Reading the interface of a minibinder against ribosomal protein bS16

The starting design is a 90-residue helical minibinder that lays its second and third helices against the target, bacterial small ribosomal subunit protein bS16. All structures and outcomes here are computed, and none has been measured in an experiment.

Target sequence: MLVKIRLMRIGSKKNPFYRIVATDSRSPRDGKFLEILGHYDPRKKPHHVEINTDRVKDWISKGAQPTVRVGRLISELN

Starting design: SEERRRIRRLMREVRRDKRRLDELKEKDEPTEEDVEEVREILARLEKIWAIIYKAGPGYAEELAEIIDVEDKLSDLLDRFKERVRELRAQ

The predicted pose of the binder on its target:
Amino acid sequence: MLVKIRLMRIGSKKNPFYRIVATDSRSPRDGKFLEILGHYDPRKKPHHVEINTDRVKDWISKGAQPTVRVGRLISELN
Amino acid sequence: SEERRRIRRLMREVRRDKRRLDELKEKDEPTEEDVEEVREILARLEKIWAIIYKAGPGYAEELAEIIDVEDKLSDLLDRFKERVRELRAQ
């Protein structure tokens, strides 16, 4: 099982809001997830990012792969 | 306004890249050149995303559309890299 760390959209079309989740790479994009790792609100300026970094690090150490957008969000924390 | 016209032009580029993604994802035997093309599209989308983000909070729909295309390209990039590796091992 390859785990991805990706954005899951939970807002509406005009009000996007995202959870950051660990999910099975074979699951549908809006399907069930393994763990909620944070949230991302692009409606704010600066955009609002909350990430449980300890949990993200643990998943990555087990081979989880963040998507490109999630990778950039993680890099902005530093 | 001039800003909205610029944003509209940028979003036409995003949708062109989406159509290219739809074409690329049908490949069963991608090459290293295909991997590089996906990387180039991702880089272009990040630049567009940054421009639209700076324009203000009124463009959240556009940002979300870009994120959707990026996520699909990220998945495709991972698949292409794995497939190229498999083909080389044959």

On binder helix 2, L42 rests on the target's V68, E46 forms salt bridges with its R69 and R72, W49 lies against its H47 and R69, and Y53 hydrogen bonds to its backbone at K45 and H47. On helix 3, A60, E61, A64 and I67 cover target residues K13, K14, P16, Y18 and R43. Further along, the binder's E70 pairs with target R69, S74 meets target T67 and V68, and D75 and D78 reach target K4 and R6.

Each candidate mutates the binder and is compared with the working design, the best one so far.

What happens when the starting design receives E13R + D17E + E46M + Y53K?

Prediction: the effect is positive, and this becomes the working design. Binder positions 13 and 17, on helix 1, have no lasting target contact before or after. M46 gives up the glutamate's salt bridges and packs on target V68 and R72. K53 loses the tyrosine's hydrogen bonds but stays against target H47 and adds a salt bridge to target E76. This candidate alone cannot show which mutation matters.

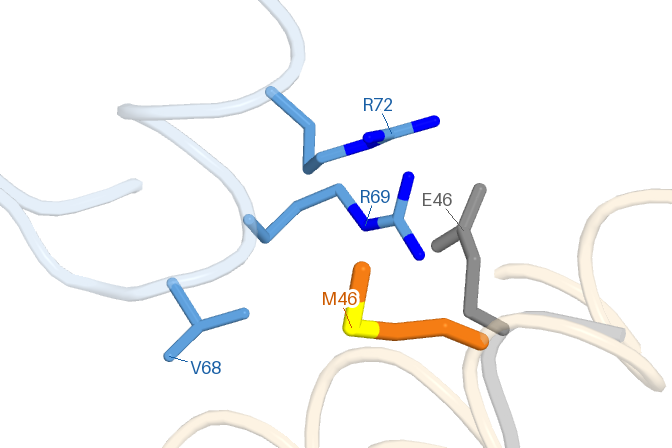
E46M beside target V68, R69 and R72, with the old side chain in gray, the new one in orange and target residues in blue. Here and below, any dashes link polar atoms that lie close in one sampled model; the text counts only contacts that most of the models share.

What if K53Y restores the tyrosine on helix 2?

Prediction: the candidate is far inferior by the score. Y53 packs on target P46 and H47 and hydrogen bonds to the H47 backbone, but cannot form the salt bridge with target E76. This isolates one of the earlier mutations and suggests that the charge pair is worth more than the ring's contacts.

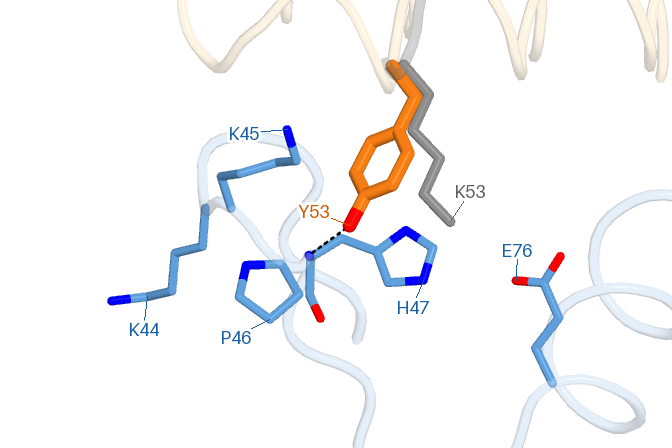
K53Y with target K44, K45, P46, H47 and E76.

How does E70I, on helix 3, fare?

Prediction: the effect is strongly negative. E70 forms a salt bridge with target R69, while the isoleucine variant cannot be placed on the target with confidence. A hydrocarbon side chain offers arginine neither charge nor hydrogen bonds, which is a plausible cause.

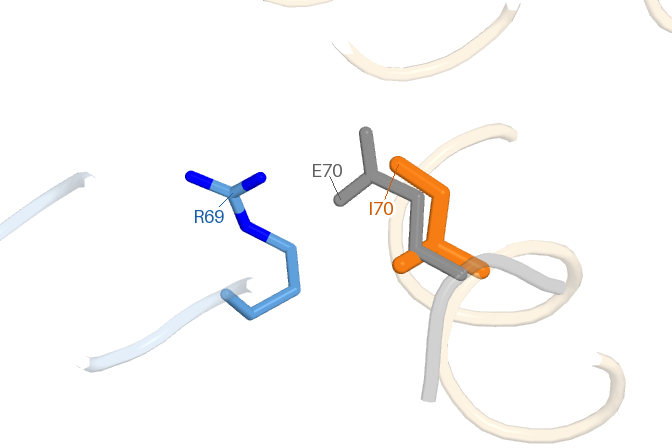
E70I with target R69.

What does a short polar side chain do in K53T?

Prediction: the mutation is predicted to diminish binding. Threonine only grazes target H47 and has no salt bridge with target E76. The binder's I67 picks up contact with target Y40, apparently too little to replace the lysine's reach and charge.

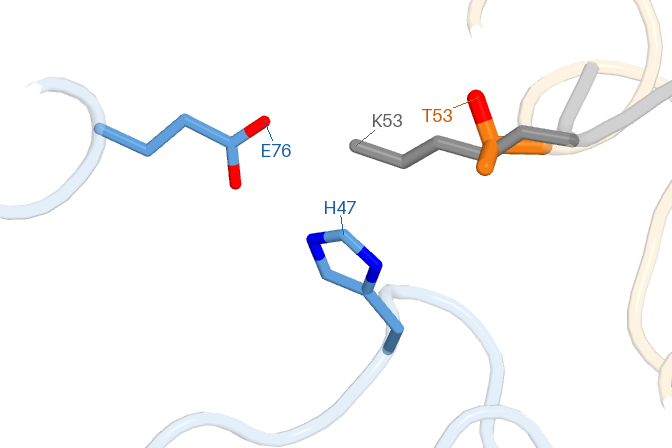
K53T with target H47 and E76.

What follows from reversing a charge on helix 3 with E61R?

Prediction: a large negative effect. E61 lies against the target's loop residues K13 and K14, and the arginine variant has no reliable pose. Although the glutamate forms no salt bridge there, a positive charge beside these lysines is probably repelled.

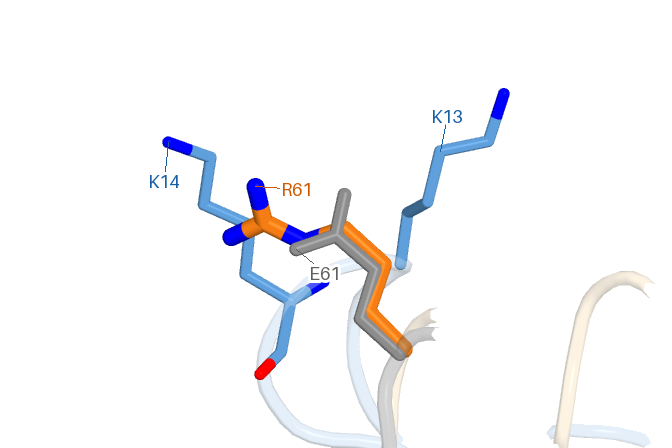
E61R, overlaid on the earlier design's pose, with target K13 and K14.

How does M46D, which returns an acid to this helix 2 position, compare?

Prediction: the score is essentially unchanged, so M46 stays. Aspartate trades packing on target V68 for salt bridges with target R69 and R72. Elsewhere, binder W49 leaves target H47, S74 loses its hydrogen bond to the target V68 backbone, and D75 loses its salt bridge with target K4. The gains and losses may cancel.

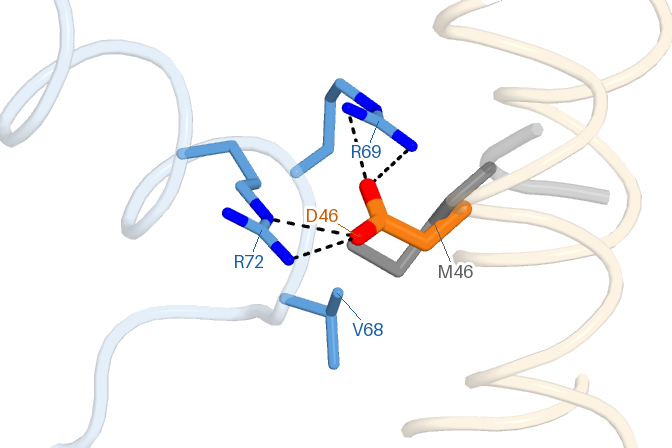
M46D with target V68, R69 and R72.

What comes of M46L + K54H + A64L + D68Q, spread across helices 2 and 3?

Prediction: the combination is far inferior, and no dependable pose emerges. In the working design, M46 packs on target V68 and R72, K54 brushes target K45, A64 sits on target P16, and D68 forms a salt bridge with target R9. Crowding at P16 or losing the charge pair could be responsible, but the mutations cannot be separated.

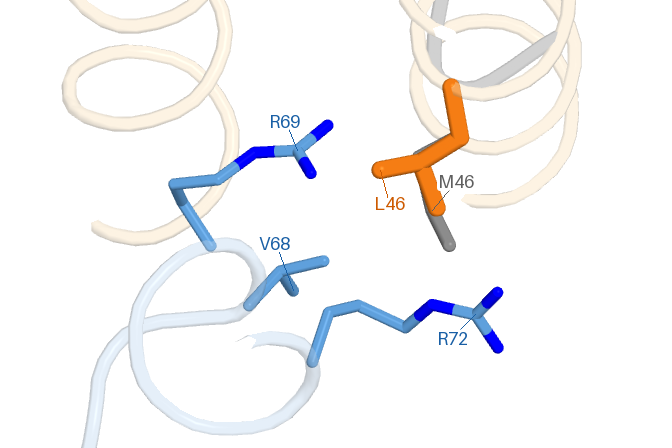
M46L, overlaid on the earlier design's pose, with target V68, R69 and R72.

And G56R + E61L + I67V + K72L, in the connecting loop and helix 3?

Prediction: binding is predicted to diminish sharply. R56 makes no stable contact where glycine skimmed target K45. L61 packs on target K14 and P16 in place of K13 and K14. The smaller V67 keeps target Y18 and R69 but loses L7, and L72 hardly reaches target R29, on which the lysine rested. Binder L63 gains target H47, while A60 loses target P16. Thinner packing and a more positive binder may both contribute, with no single mutation to blame.

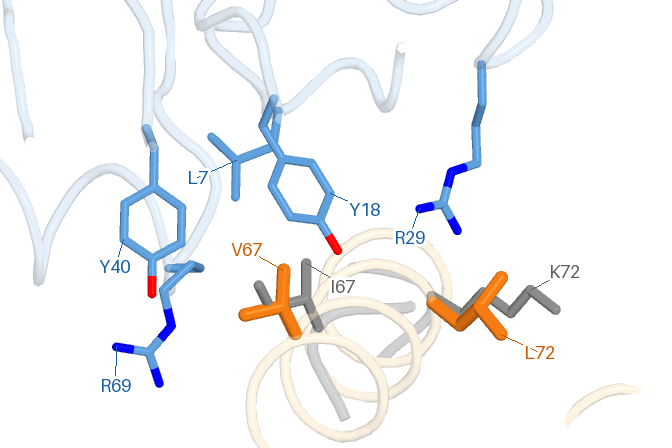
I67V + K72L with target L7, Y18, R29, Y40 and R69.

What does S74D do on helix 3?

Prediction: it is predicted to boost binding, and it joins the working design. Like serine, aspartate touches target T67 and hydrogen bonds to the target V68 backbone, and it adds a salt bridge with target K4. Binder D75 gives up its own bridge to K4, and L42 loses target V68. The likely advantage is that one short side chain serves both the backbone and the lysine.

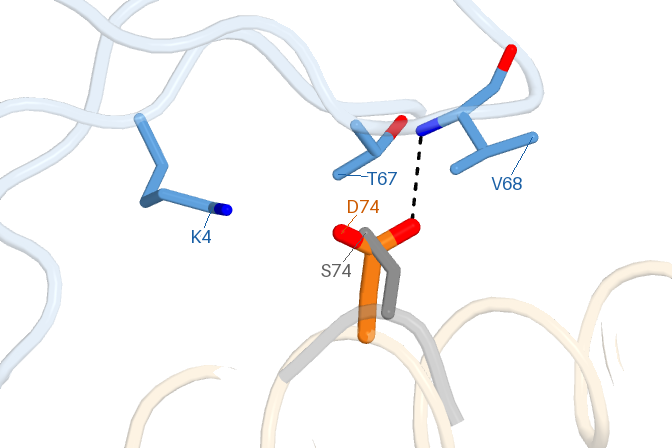
S74D with target K4, T67 and V68.

What happens when D78N removes a charge one helical turn along?

Prediction: the effect is neutral, and D78 stays. The salt bridge with target K4 fades to a glancing contact, while binder L42 regains target V68. With D74 near the same lysine, this charge may be redundant.

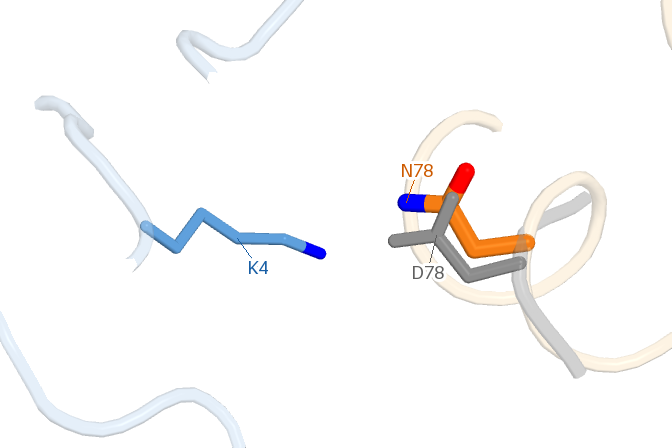
D78N with target K4.

How does the design respond to A64G, within helix 3?

Prediction: it scores about the same, and A64 is retained. Glycine loses the packing on target P16 and only skims target Y18, so the alanine's methyl group seems to contribute little.

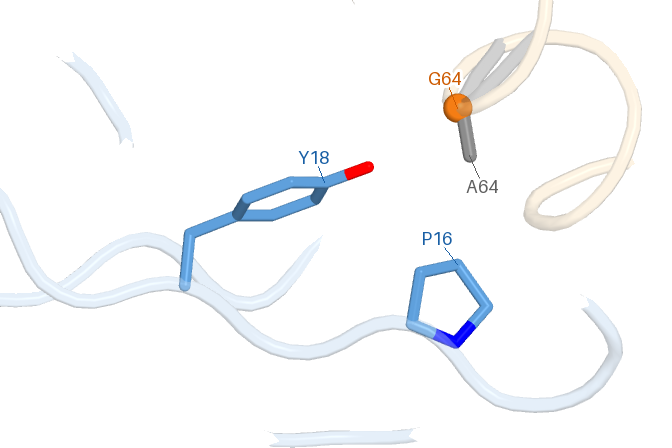
A64G with target P16 and Y18.

What about trimming a side chain with D78A?

Prediction: there is no appreciable change, and the working design stands. A78 has no persistent target contact, and binder L42 again packs on target V68. Here D74 also loses its salt bridge with target K4 at no evident cost, so that bridge may not be the whole explanation for S74D.

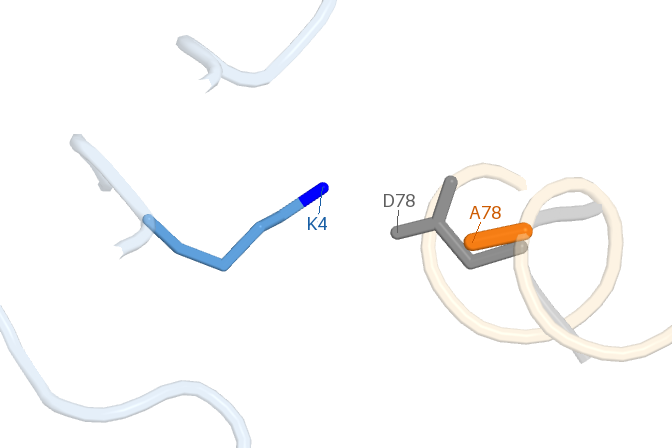
D78A with target K4.

How does phenylalanine do on helix 2, in K53F?

Prediction: the effect is heavily negative. The ring packs on target H47, but the salt bridge with target E76 disappears. Tyrosine, threonine and phenylalanine all share that loss, which points to the charge. The contacts do not explain why the rings fare worse than threonine.

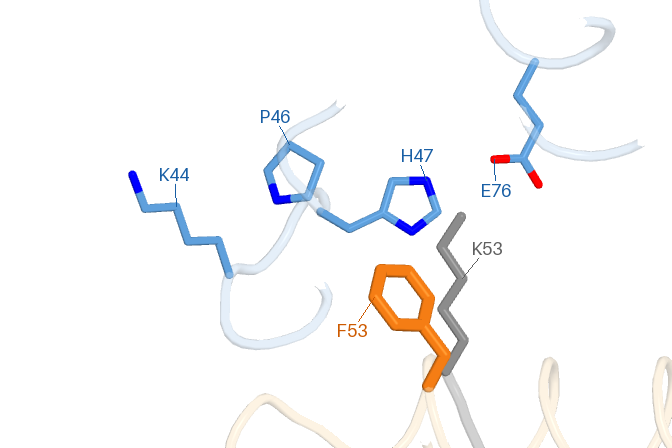
K53F with target K44, P46, H47 and E76.

What if E70Q keeps the shape and drops the charge?

Prediction: the candidate is inferior by the score. A hydrogen bond to target R69 replaces the salt bridge, and binder M46 gains packing on that arginine. Glutamate, glutamine and isoleucine thus fall in order, suggesting that a neutral polar partner only partly satisfies R69.

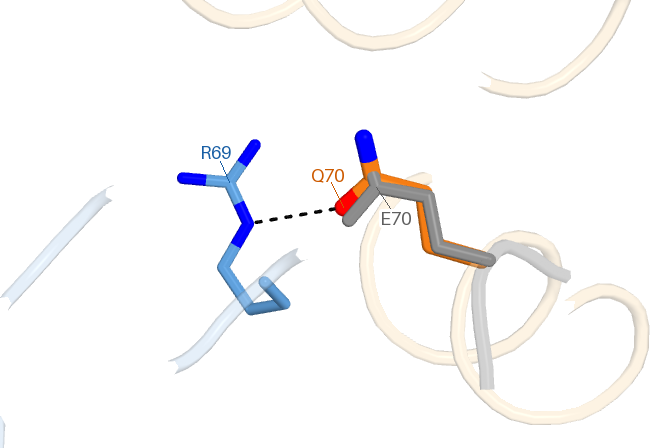
E70Q with target R69.

What is the result of M46K + A60R + I67Q + D68N?

Prediction: a steep predicted drop in binding, with no trustworthy pose. Beforehand, M46 packs on target V68, A60 on target P16, P42 and R43, and I67 on target L7, Y18 and R69, while D68 pairs with target R9. The mutations add positive charge against a basic surface and replace nonpolar packing groups. Either could hurt, and their shares are unknown.

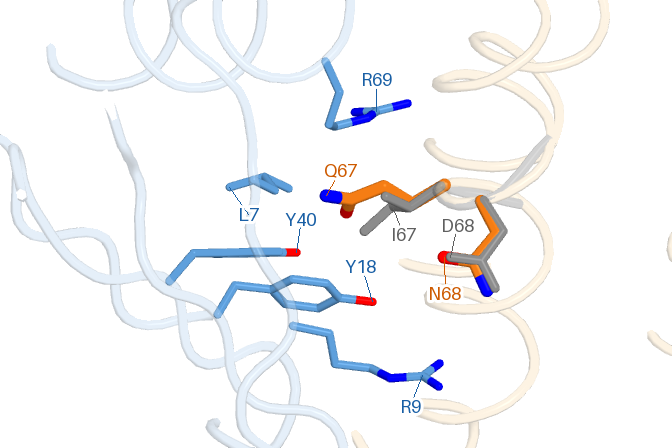
I67Q + D68N, overlaid on the earlier design's pose, with target L7, R9, Y18, Y40 and R69.

What does a smaller ring do on helix 2, in W49F?

Prediction: the candidate is superior by the score and becomes the working design. Phenylalanine packs on target R69 just as tryptophan does, while binder I67 loses contact with that arginine. The smaller ring may fit more easily, but the contacts do not account for the gain.

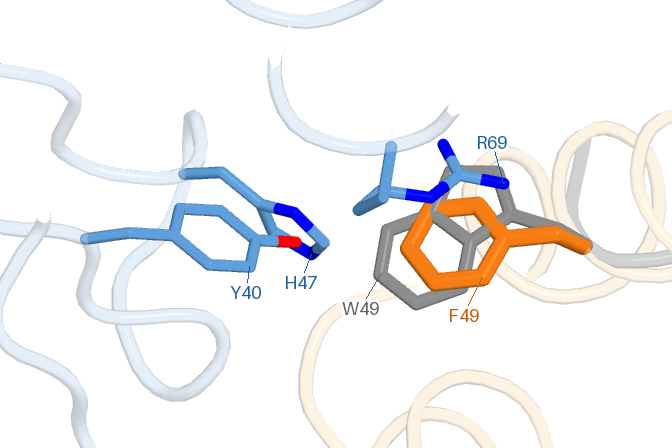
W49F with target Y40, H47 and R69.

The best design overall carries E13R + D17E + E46M + W49F + Y53K + S74D. It is far superior to the start by the score, and its interface is predicted with confidence.

Final design: SEERRRIRRLMRRVRREKRRLDELKEKDEPTEEDVEEVREILARLMKIFAIIKKAGPGYAEELAEIIDVEDKLDDLLDRFKERVRELRAQ

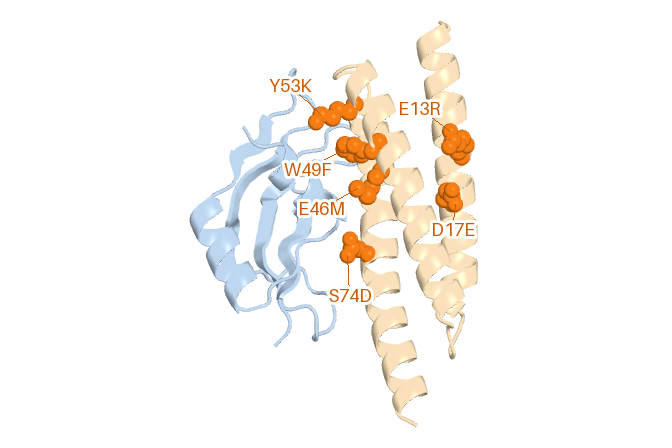
The final complex, with the target in pale blue, the binder in pale orange and side chains that differ from the start as orange spheres.

The predictions favor a binder that meets this largely basic surface with well-placed acids: glutamate at binder position 70 for target R69, and aspartate at 74 for target K4 and the V68 backbone. The target's acidic E76 calls for the opposite charge, supplied by lysine at binder position 53. Phenylalanine is preferred over tryptophan at 49, against target R69.

Binder A60 and I67 pack around target P16, L7 and Y18, and D68 pairs with target R9 in earlier working designs, though none of these is tested alone. Binder position 46 accepts methionine or aspartate, 64 alanine or glycine, and 78 aspartate, asparagine or alanine. The predictions argue against uncharged replacements at 53 and 70, especially aromatics at 53 and isoleucine at 70, and against arginine at 61, where glutamate faces the target's lysine-bearing loop.